# Reshaping a nanobody interface on FliS

A glycine, with no side chain to fill the space above it, lay among the leucines and isoleucine of a helical surface on FliS, a flagellar secretion chaperone from Atribacterota. This nonpolar patch and its charged border formed the site for a nanobody.

Target sequence: MNAYMNVVRSYKQNDIDTSSPLRLVVLLYDGAIRFFQLSEKAYSEGDTGKARMYILRAEKIILELLSSLNFEEGGEIAENLANLYRFIIGHCAEINETKYREIIGANCKILTGLREAWSQLEREPNPE

Starting nanobody: QVQLVESGGGSVQAGGSLRLSCAASGYTDSLKLLGWFRQAPGKEREGVAALMTLIDFTYYADSVKGRFTVSLDNAKNTVYLQMNSLKPEDTALYYCAASSRLSVGVLDPDNYAYWGQGTQVTVSA

Here is the predicted structure of the unmutated complex.
């Protein structure tokens, strides 16, 4: 079981009124991961303008995820997800020439773990 | 407010191609869902293709997969529907639609707040 499964599973069980269906959440994670990867590719090709544009697109997706959290219903679990999203956003603000790949790698690792956990819950029967 | 204006409709023989355009104006930066719908005589309006602008995700009705392609030109605020291998059953009034909200029902017309006036596509045998 990946490290993020407990966080995601607890959120699903406690946030029955979320505005984002599980399938939409997985699509948003895939989009953010893709934009971080495109940013790294653009950076390696010397196109720093495009690299920054893809970071901003990824951040916009993370902000959408953050805005969709239901803190009233989700409580501490929603706060844990929010902290992970804020961590990812904060990493983007620290990006520079010496930390570029480190930051992209860390953000993608977090998102991939969460994406897999959400995808696994999408395939499971609703425990109502 | 958002205004949508379709163009590019017309008559074509089966097997042909057409490219529809939808020019968007107004508060277009807020649009998260863009869609193409169609209504044939005697039928209900149905979703054809959609694009989620946030993630560049496209989705198609089964009846048009592999033949139609939706795309967005952000510089021109214009969404396109490239229609290839057209069939007589593709004959319909085609509408462009948009929403400022994401949803999974991307081919459901109830999820769209803004609509164009439509452009006629006629495909003859």
């Amino acid at each position: 079981m990946n490290a993020y499964m407990n966080v995601v599973r607890s959120y699903k069980q406690n946030d029955i009124d979320t505005s984002s269906p599980l399938r939409l959440v997985v699509l948003l994670y895939d989009g953010a991961i893709r934009f971080f990867q495109l940013s790294e590719k653009a950076y390696s090709e010397g196109d720093t303008g495009k690299a920054r544009m893809y970071i901003l697109r990824a951040e916009k997706i993370i902000l959408e995820l953050l805005s969709s959290l239901n803190f009233e219903e989700g409580g501490e679990i929603a706060e844990n997800l929010a902290n992970l999203y804020r961590f990812i956003i904060g990493h983007c603000a620290e990006i520079n020439e010496t930390k570029y790949r480190e930051i992209i790698g860390a953000n993608c690792k977090i998102l991939t773990g969460l994406r897999e956990a959400w995808s696994q819950l999408e395939r499971e029967p609703n425990p109502e | 407010q958002v205004q949508l204006v379709e163009s590019g409709g017309g008559s074509v023989q089966a097997g042909g191609s057409l490219r529809l355009s939808c020019a968007a104006s107004g508060y277009t930066d807020s649009l998260k869902l863009l869609g193409w719908f169609r209504q044939a005589p005697g039928k209900e309006r149905e979703g054809v293709a959609a694009l989620m602008t946030l993630i560049d995700f496209t989705y198609y009705a089964d009846s048009v997969k592999g033949r139609f392609t939706v795309s967005l030109d952000n510089a021109k605020n214009t969404v396109y529907l490239q229609m290839n291998s057209l069939k007589p059953e593709d004959t319909a009034l085609y509408y462009c639609a948009a929403s400022s909200r994401l949803s999974v029902g991307v081919l459901d017309p109830d999820n769209y707040a803004y609509w164009g006036q439509g452009t006629q596509v006629t495909v003859s045998a």

Nothing was measured at the bench: all structures and binding effects were computed. Numbering runs sequentially along each chain.

Initially, the nanobody's CDR2 laid M52, L54, I55 and F57 against the patch, while T53 and D56 engaged target R57. CDR3 contributed L102 and V104, and K32 of CDR1 formed a salt bridge with target E64. Each design was built on and compared with the current lead, at first this starting nanobody. All changes were to the nanobody.

## D56->I + L102->P

D56->I + L102->P gave a much poorer predicted binder, with no reliable placement on FliS. D56 had formed a salt bridge with target R57, and L102 had rested against target L24, L28 and E64. Isoleucine removed the charge and proline constrained the CDR3 backbone; either could have been responsible.

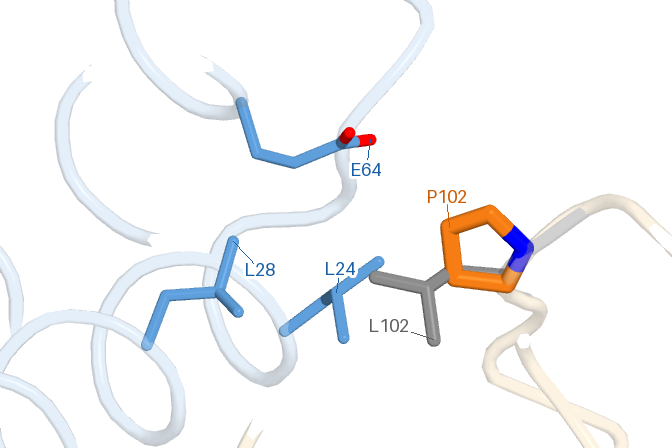
L102->P overlaid on the lead's pose near target L24, L28 and E64, with the old side chain gray, the new orange and the target blue. In every panel, a dashed line is a polar contact in that particular model; only those that persist from model to model count as bonds in the text.

## L54->F + V104->I

A large predicted loss followed L54->F + V104->I. L54 had fitted against target K60, I61 and E64, and V104 against target P21 and L24. Both replacements were nonpolar but larger, so crowding may explain why the complex could not be modelled confidently.

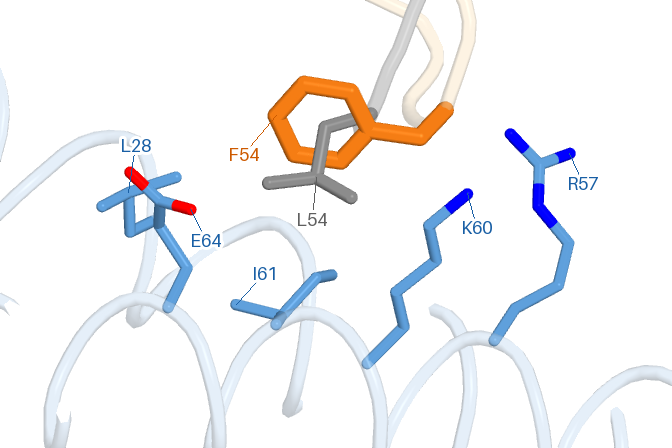
L54->F overlaid on the lead's pose near target K60, I61 and E64.

## M52->Y + L102->F

M52->Y + L102->F was predicted to be strongly deleterious, leaving the binding mode uncertain. Both original side chains had touched target L24. Rigid aromatic rings may have followed that surface less well than methionine and leucine.

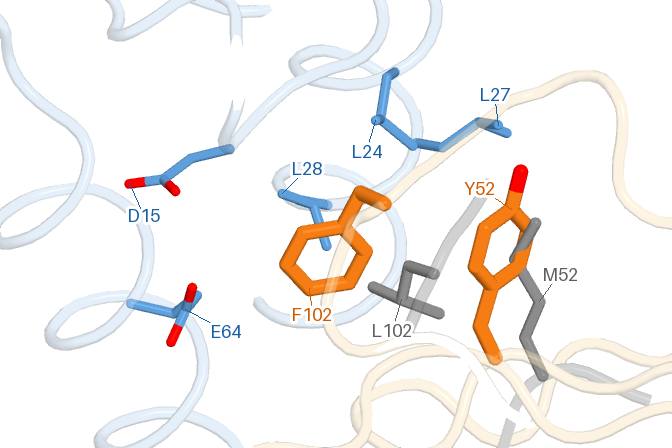
M52->Y + L102->F with target L24, L27, L28 and E64.

## I55->L + F57->K

I55->L + F57->K was predicted to be neutral and was not retained. I55 had covered target L27, L28, G31 and I61; leucine kept only L27 and I61. Lysine made no persistent contact where F57 had met target L27, and nanobody M52 lost target L24. Evidently, some of this packing could be spared.

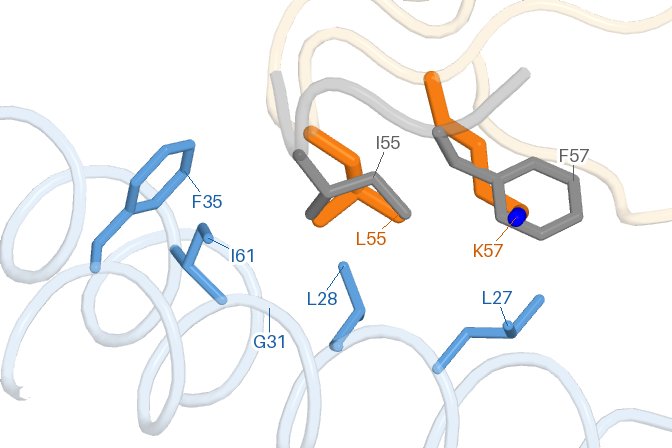
I55->L + F57->K with target L27, L28, G31 and I61.

## D29->N + L54->F

With D29->N + L54->F, the modelled interface deteriorated sharply and no dependable pose emerged. D29 in CDR1 had only grazed target K60. Phenylalanine at 54 had now accompanied large losses with different partners, suggesting a poor fit beside target I61, though neutralizing D29 could have contributed.

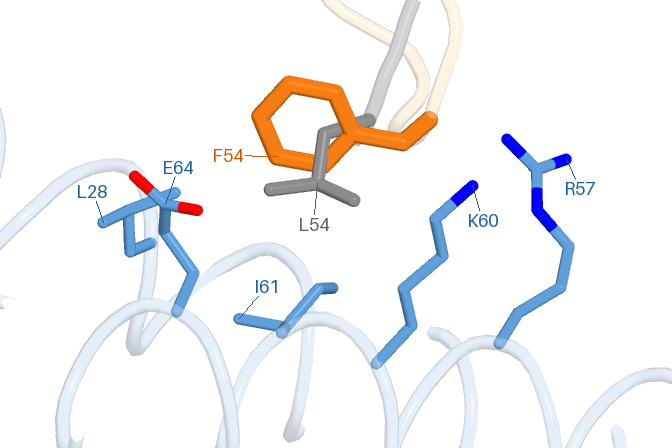
L54->F superimposed on the lead's pose beside target R57, K60, I61 and E64.

## F57->L + L102->N

F57->L + L102->N was inferior by the score. The pose shifted, and leucine at 57 only brushed target L27. N102 still touched target L24 and hydrogen-bonded to E64, but lost L28. Nanobody L54 gained a backbone hydrogen bond to target R57, while M52 left target L24. The new polar bonds apparently did not repay the lost nonpolar packing.

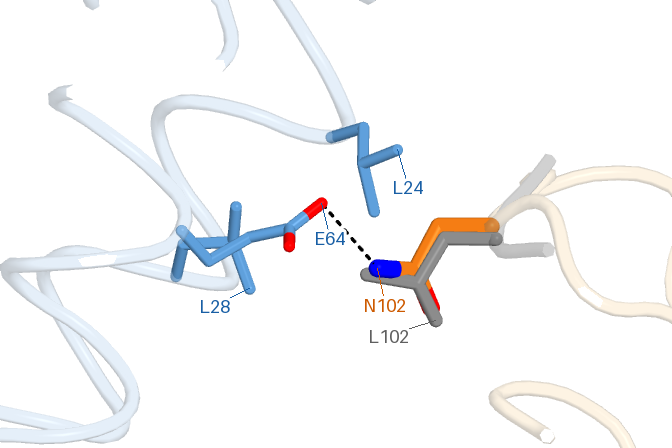
L102->N with target L24, L28 and E64.

## L54->K + F57->Y

L54->K + F57->Y produced a large predicted loss and no trustworthy pose. Lysine put a positive charge where leucine had lain against target I61 and K60, plausibly a costly exchange. The effect of tyrosine's added hydroxyl near target L27 could not be separated from it.

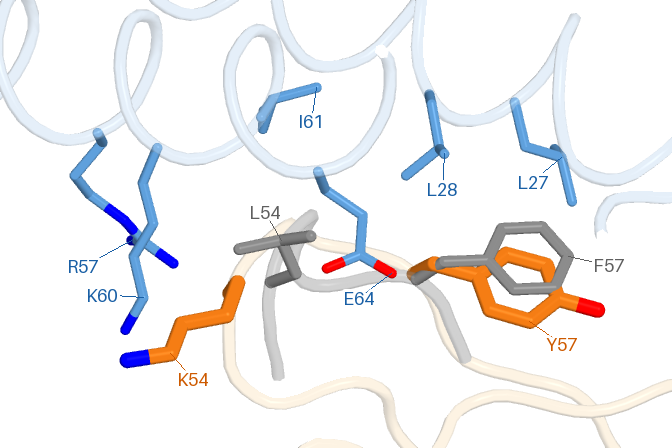
L54->K + F57->Y overlaid on the lead's pose near target L27, K60, I61 and E64.

## I55->K + F57->W

The design with I55->K + F57->W was far inferior by the score and could not be placed reliably. Burying lysine over target L28, G31 and I61 would probably have been unfavorable, and tryptophan added bulk beside target L27.

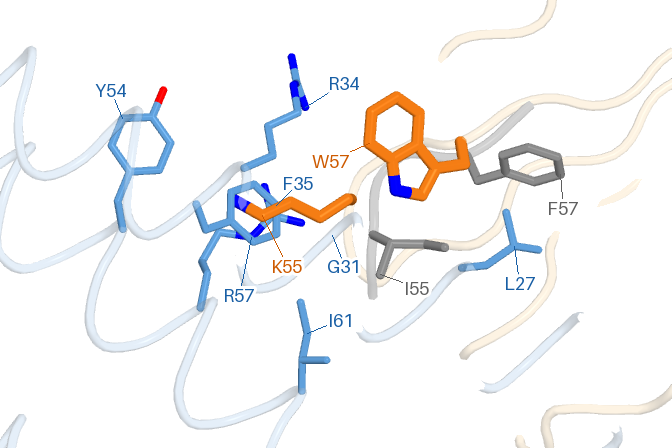
I55->K + F57->W overlaid on the lead's pose near target L27, G31, F35 and I61.

## D29->N + I55->S

D29->N + I55->S made a much poorer predicted binder, of uncertain orientation. Small, polar serine could hardly replace isoleucine over target G31 and its nonpolar neighbors. This seemed a likelier cause than altering D29, with its marginal contact to target K60.

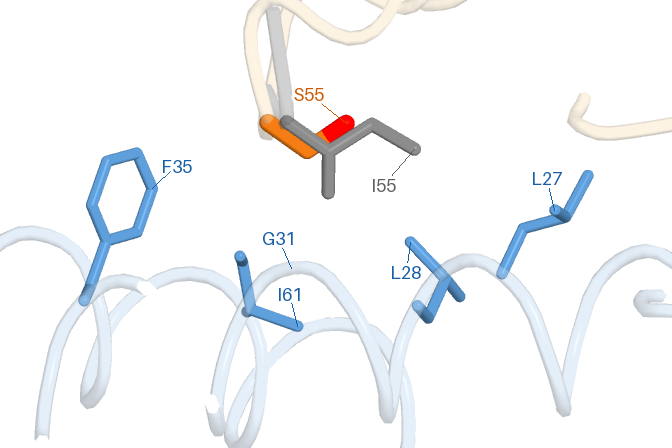
I55->S with target L27, L28, G31 and I61.

## D56->Q + F57->A

D56->Q + F57->A was predicted to be deleterious. Glutamine reduced the salt bridge with target R57 to a hydrogen bond, and nanobody T53 lost its backbone bond to that arginine. Alanine no longer held target L27. Since the neutral design had also lost this contact at position 57, the weakened arginine network was the more plausible explanation.

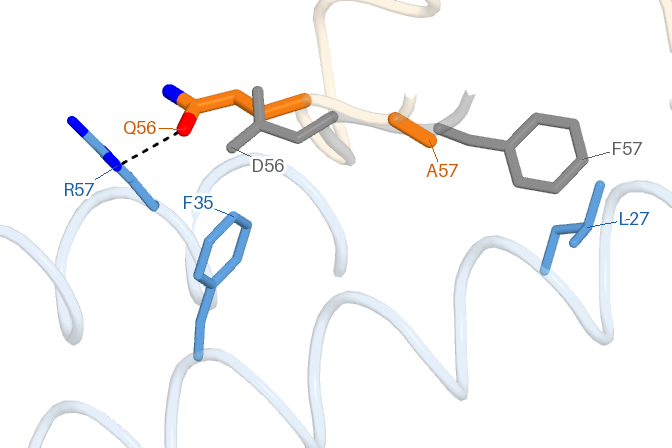
D56->Q + F57->A with target L27, F35 and R57.

## F57->R + G105->R

F57->R + G105->R gave a predicted gain and became the current lead. The nanobody's new R57 only skimmed target L27, where phenylalanine had packed, and CDR3 position 105 made no lasting contact before or after. The contacts did not explain the gain, and neither change could be credited alone.

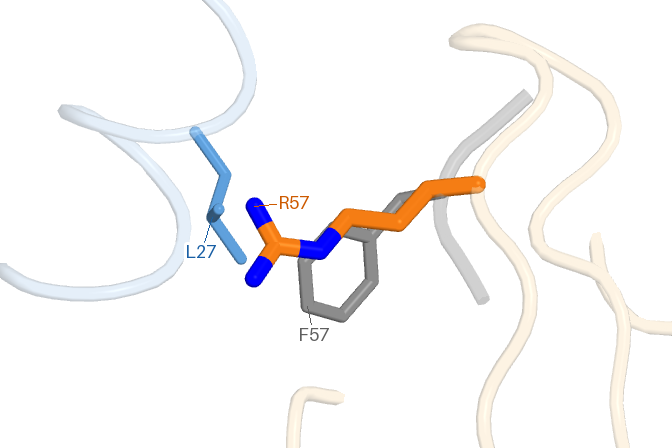
F57->R beside target L27.

## L54->E + L102->N

Added to the new lead, L54->E + L102->N was predicted to be strongly deleterious, with no credible pose. Polar groups replaced the leucines that had covered target I61, L24 and L28, and glutamate may also have repelled target E64. N102 had earlier been compatible with a pose, which cast suspicion on E54, although the backgrounds differed.

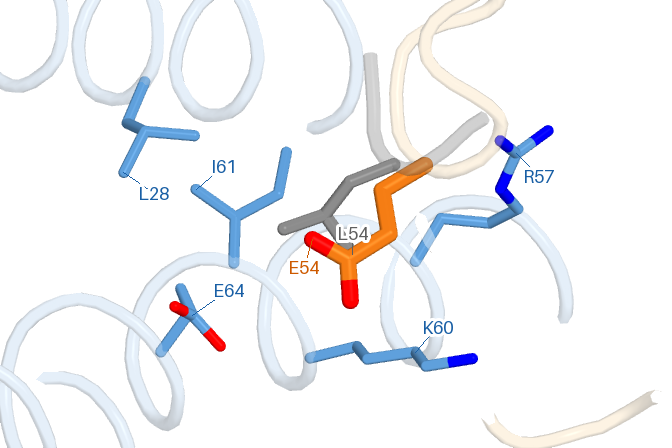
L54->E overlaid on the lead's pose near target K60, I61 and E64.

## K32->R + L54->W

The modelled interface deteriorated greatly with K32->R + L54->W, and its geometry became uncertain. K32 had both leaned on target E64 and formed a salt bridge with it. Arginine preserved the charge, so tryptophan's bulk against target K60 and I61 was the stronger suspect.

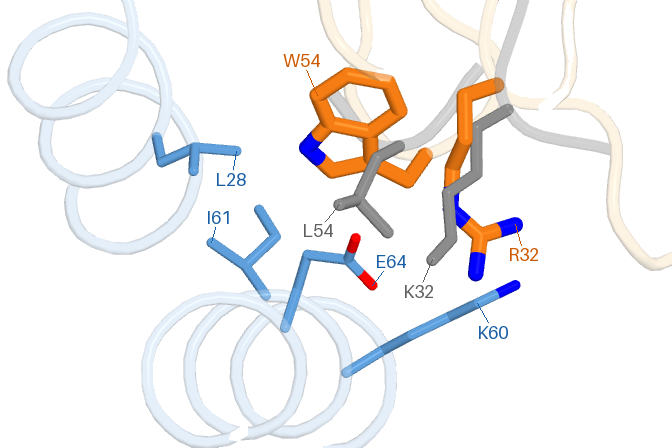
K32->R + L54->W with target L28, K60, I61 and E64.

## L54->Y + D56->W

L54->Y + D56->W led to a large predicted loss, without a convincing pose. Tyrosine again put a ring in leucine's place beside target I61, and tryptophan removed the charge that had paired with target R57. Either might have sufficed.

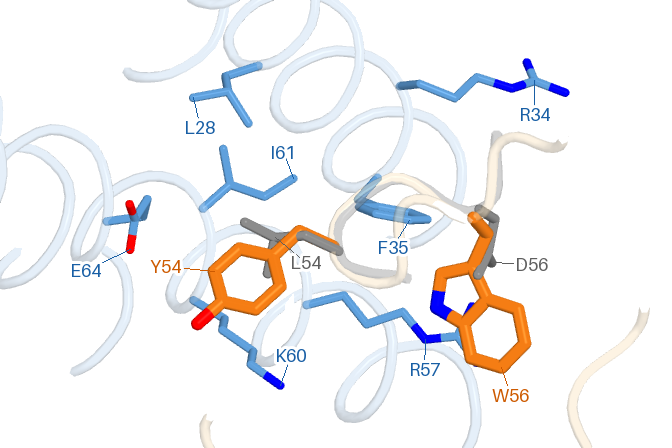
L54->Y + D56->W with target R57, K60, I61 and E64.

## L54->Q + I55->Y

L54->Q + I55->Y was far inferior by the score and yielded no reliable complex. Glutamine made position 54 polar beside target I61, while tyrosine was perhaps too large for the space I55 had filled over target L28, G31 and I61.

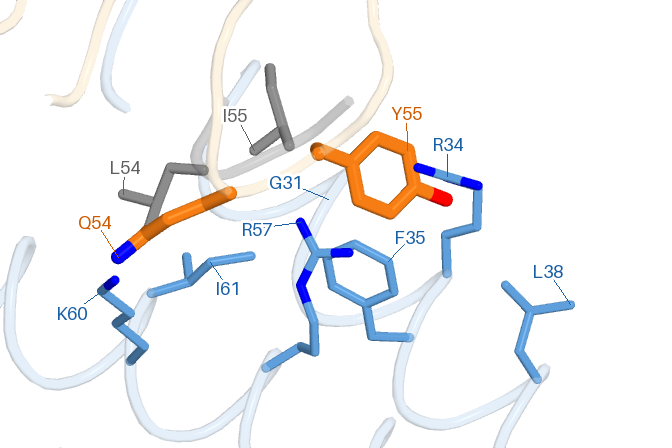
L54->Q + I55->Y overlaid on the lead's pose near target G31, R57, K60 and I61.

## S103->R + P109->V

S103->R + P109->V, both in CDR3, gave a better predicted binder and became the current lead. Like serine, R103 only grazed target L24, and neither residue at 109 made a persistent contact. Nanobody K32 stopped packing against target E64 but kept its salt bridge. These contacts did not account for the improvement.

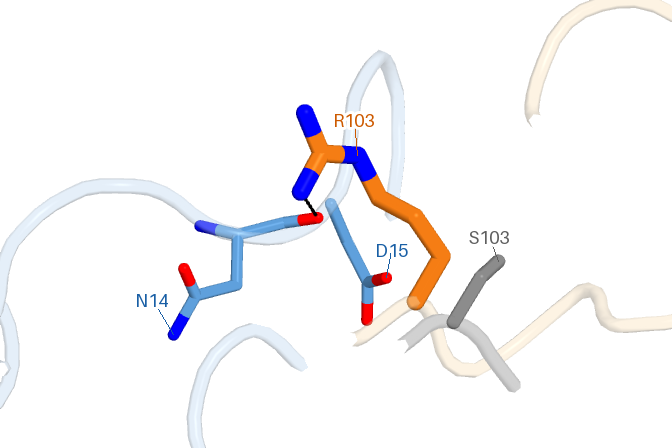
S103->R with target N14 and D15.

## The resulting nanobody

The best design carried F57->R + S103->R + G105->R + P109->V. It was a far better predicted binder than the start, although confidence in its modelled interface was only moderate.

Final nanobody: QVQLVESGGGSVQAGGSLRLSCAASGYTDSLKLLGWFRQAPGKEREGVAALMTLIDRTYYADSVKGRFTVSLDNAKNTVYLQMNSLKPEDTALYYCAASSRLRVRVLDVDNYAYWGQGTQVTVSA

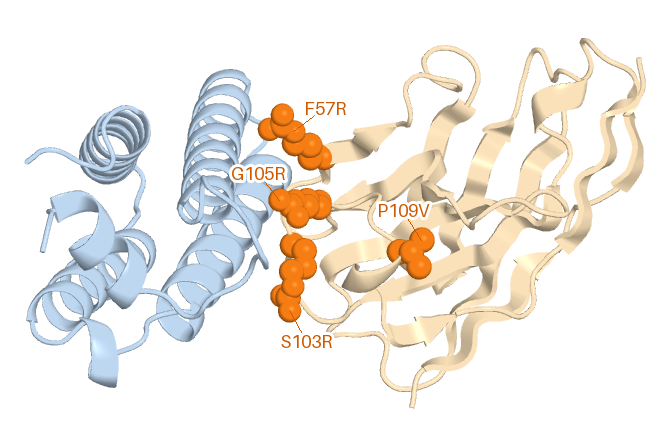
The final complex, with FliS pale blue, the nanobody pale orange and the changed side chains as orange spheres.

## What FliS asked of a binder

The predictions favored a compact aliphatic center: nanobody L54 against target K60, I61 and E64; I55 over target L28, G31 and I61; and L102 against target L24, L28 and E64. V104 completed the final patch at target R23 and L24. Leucine was tolerated at 55, but every design that replaced L54 or L102 lost ground, always alongside a second change.

Around this center, the predictions favored complementary charges, with nanobody K32 facing target E64 and D56 facing target R57. That arginine also made backbone hydrogen bonds with nanobody T53 and L54. Nanobody position 57 needed no ring, and its arginine lay against target L27 in the final model.

The predicted gains came from changes at or beyond the rim, mostly to arginine, for reasons the contacts left open. The predictions argued against aromatic, polar or charged side chains at 54, 55 and 102, against proline at 102, and against removing the negative charge at 56.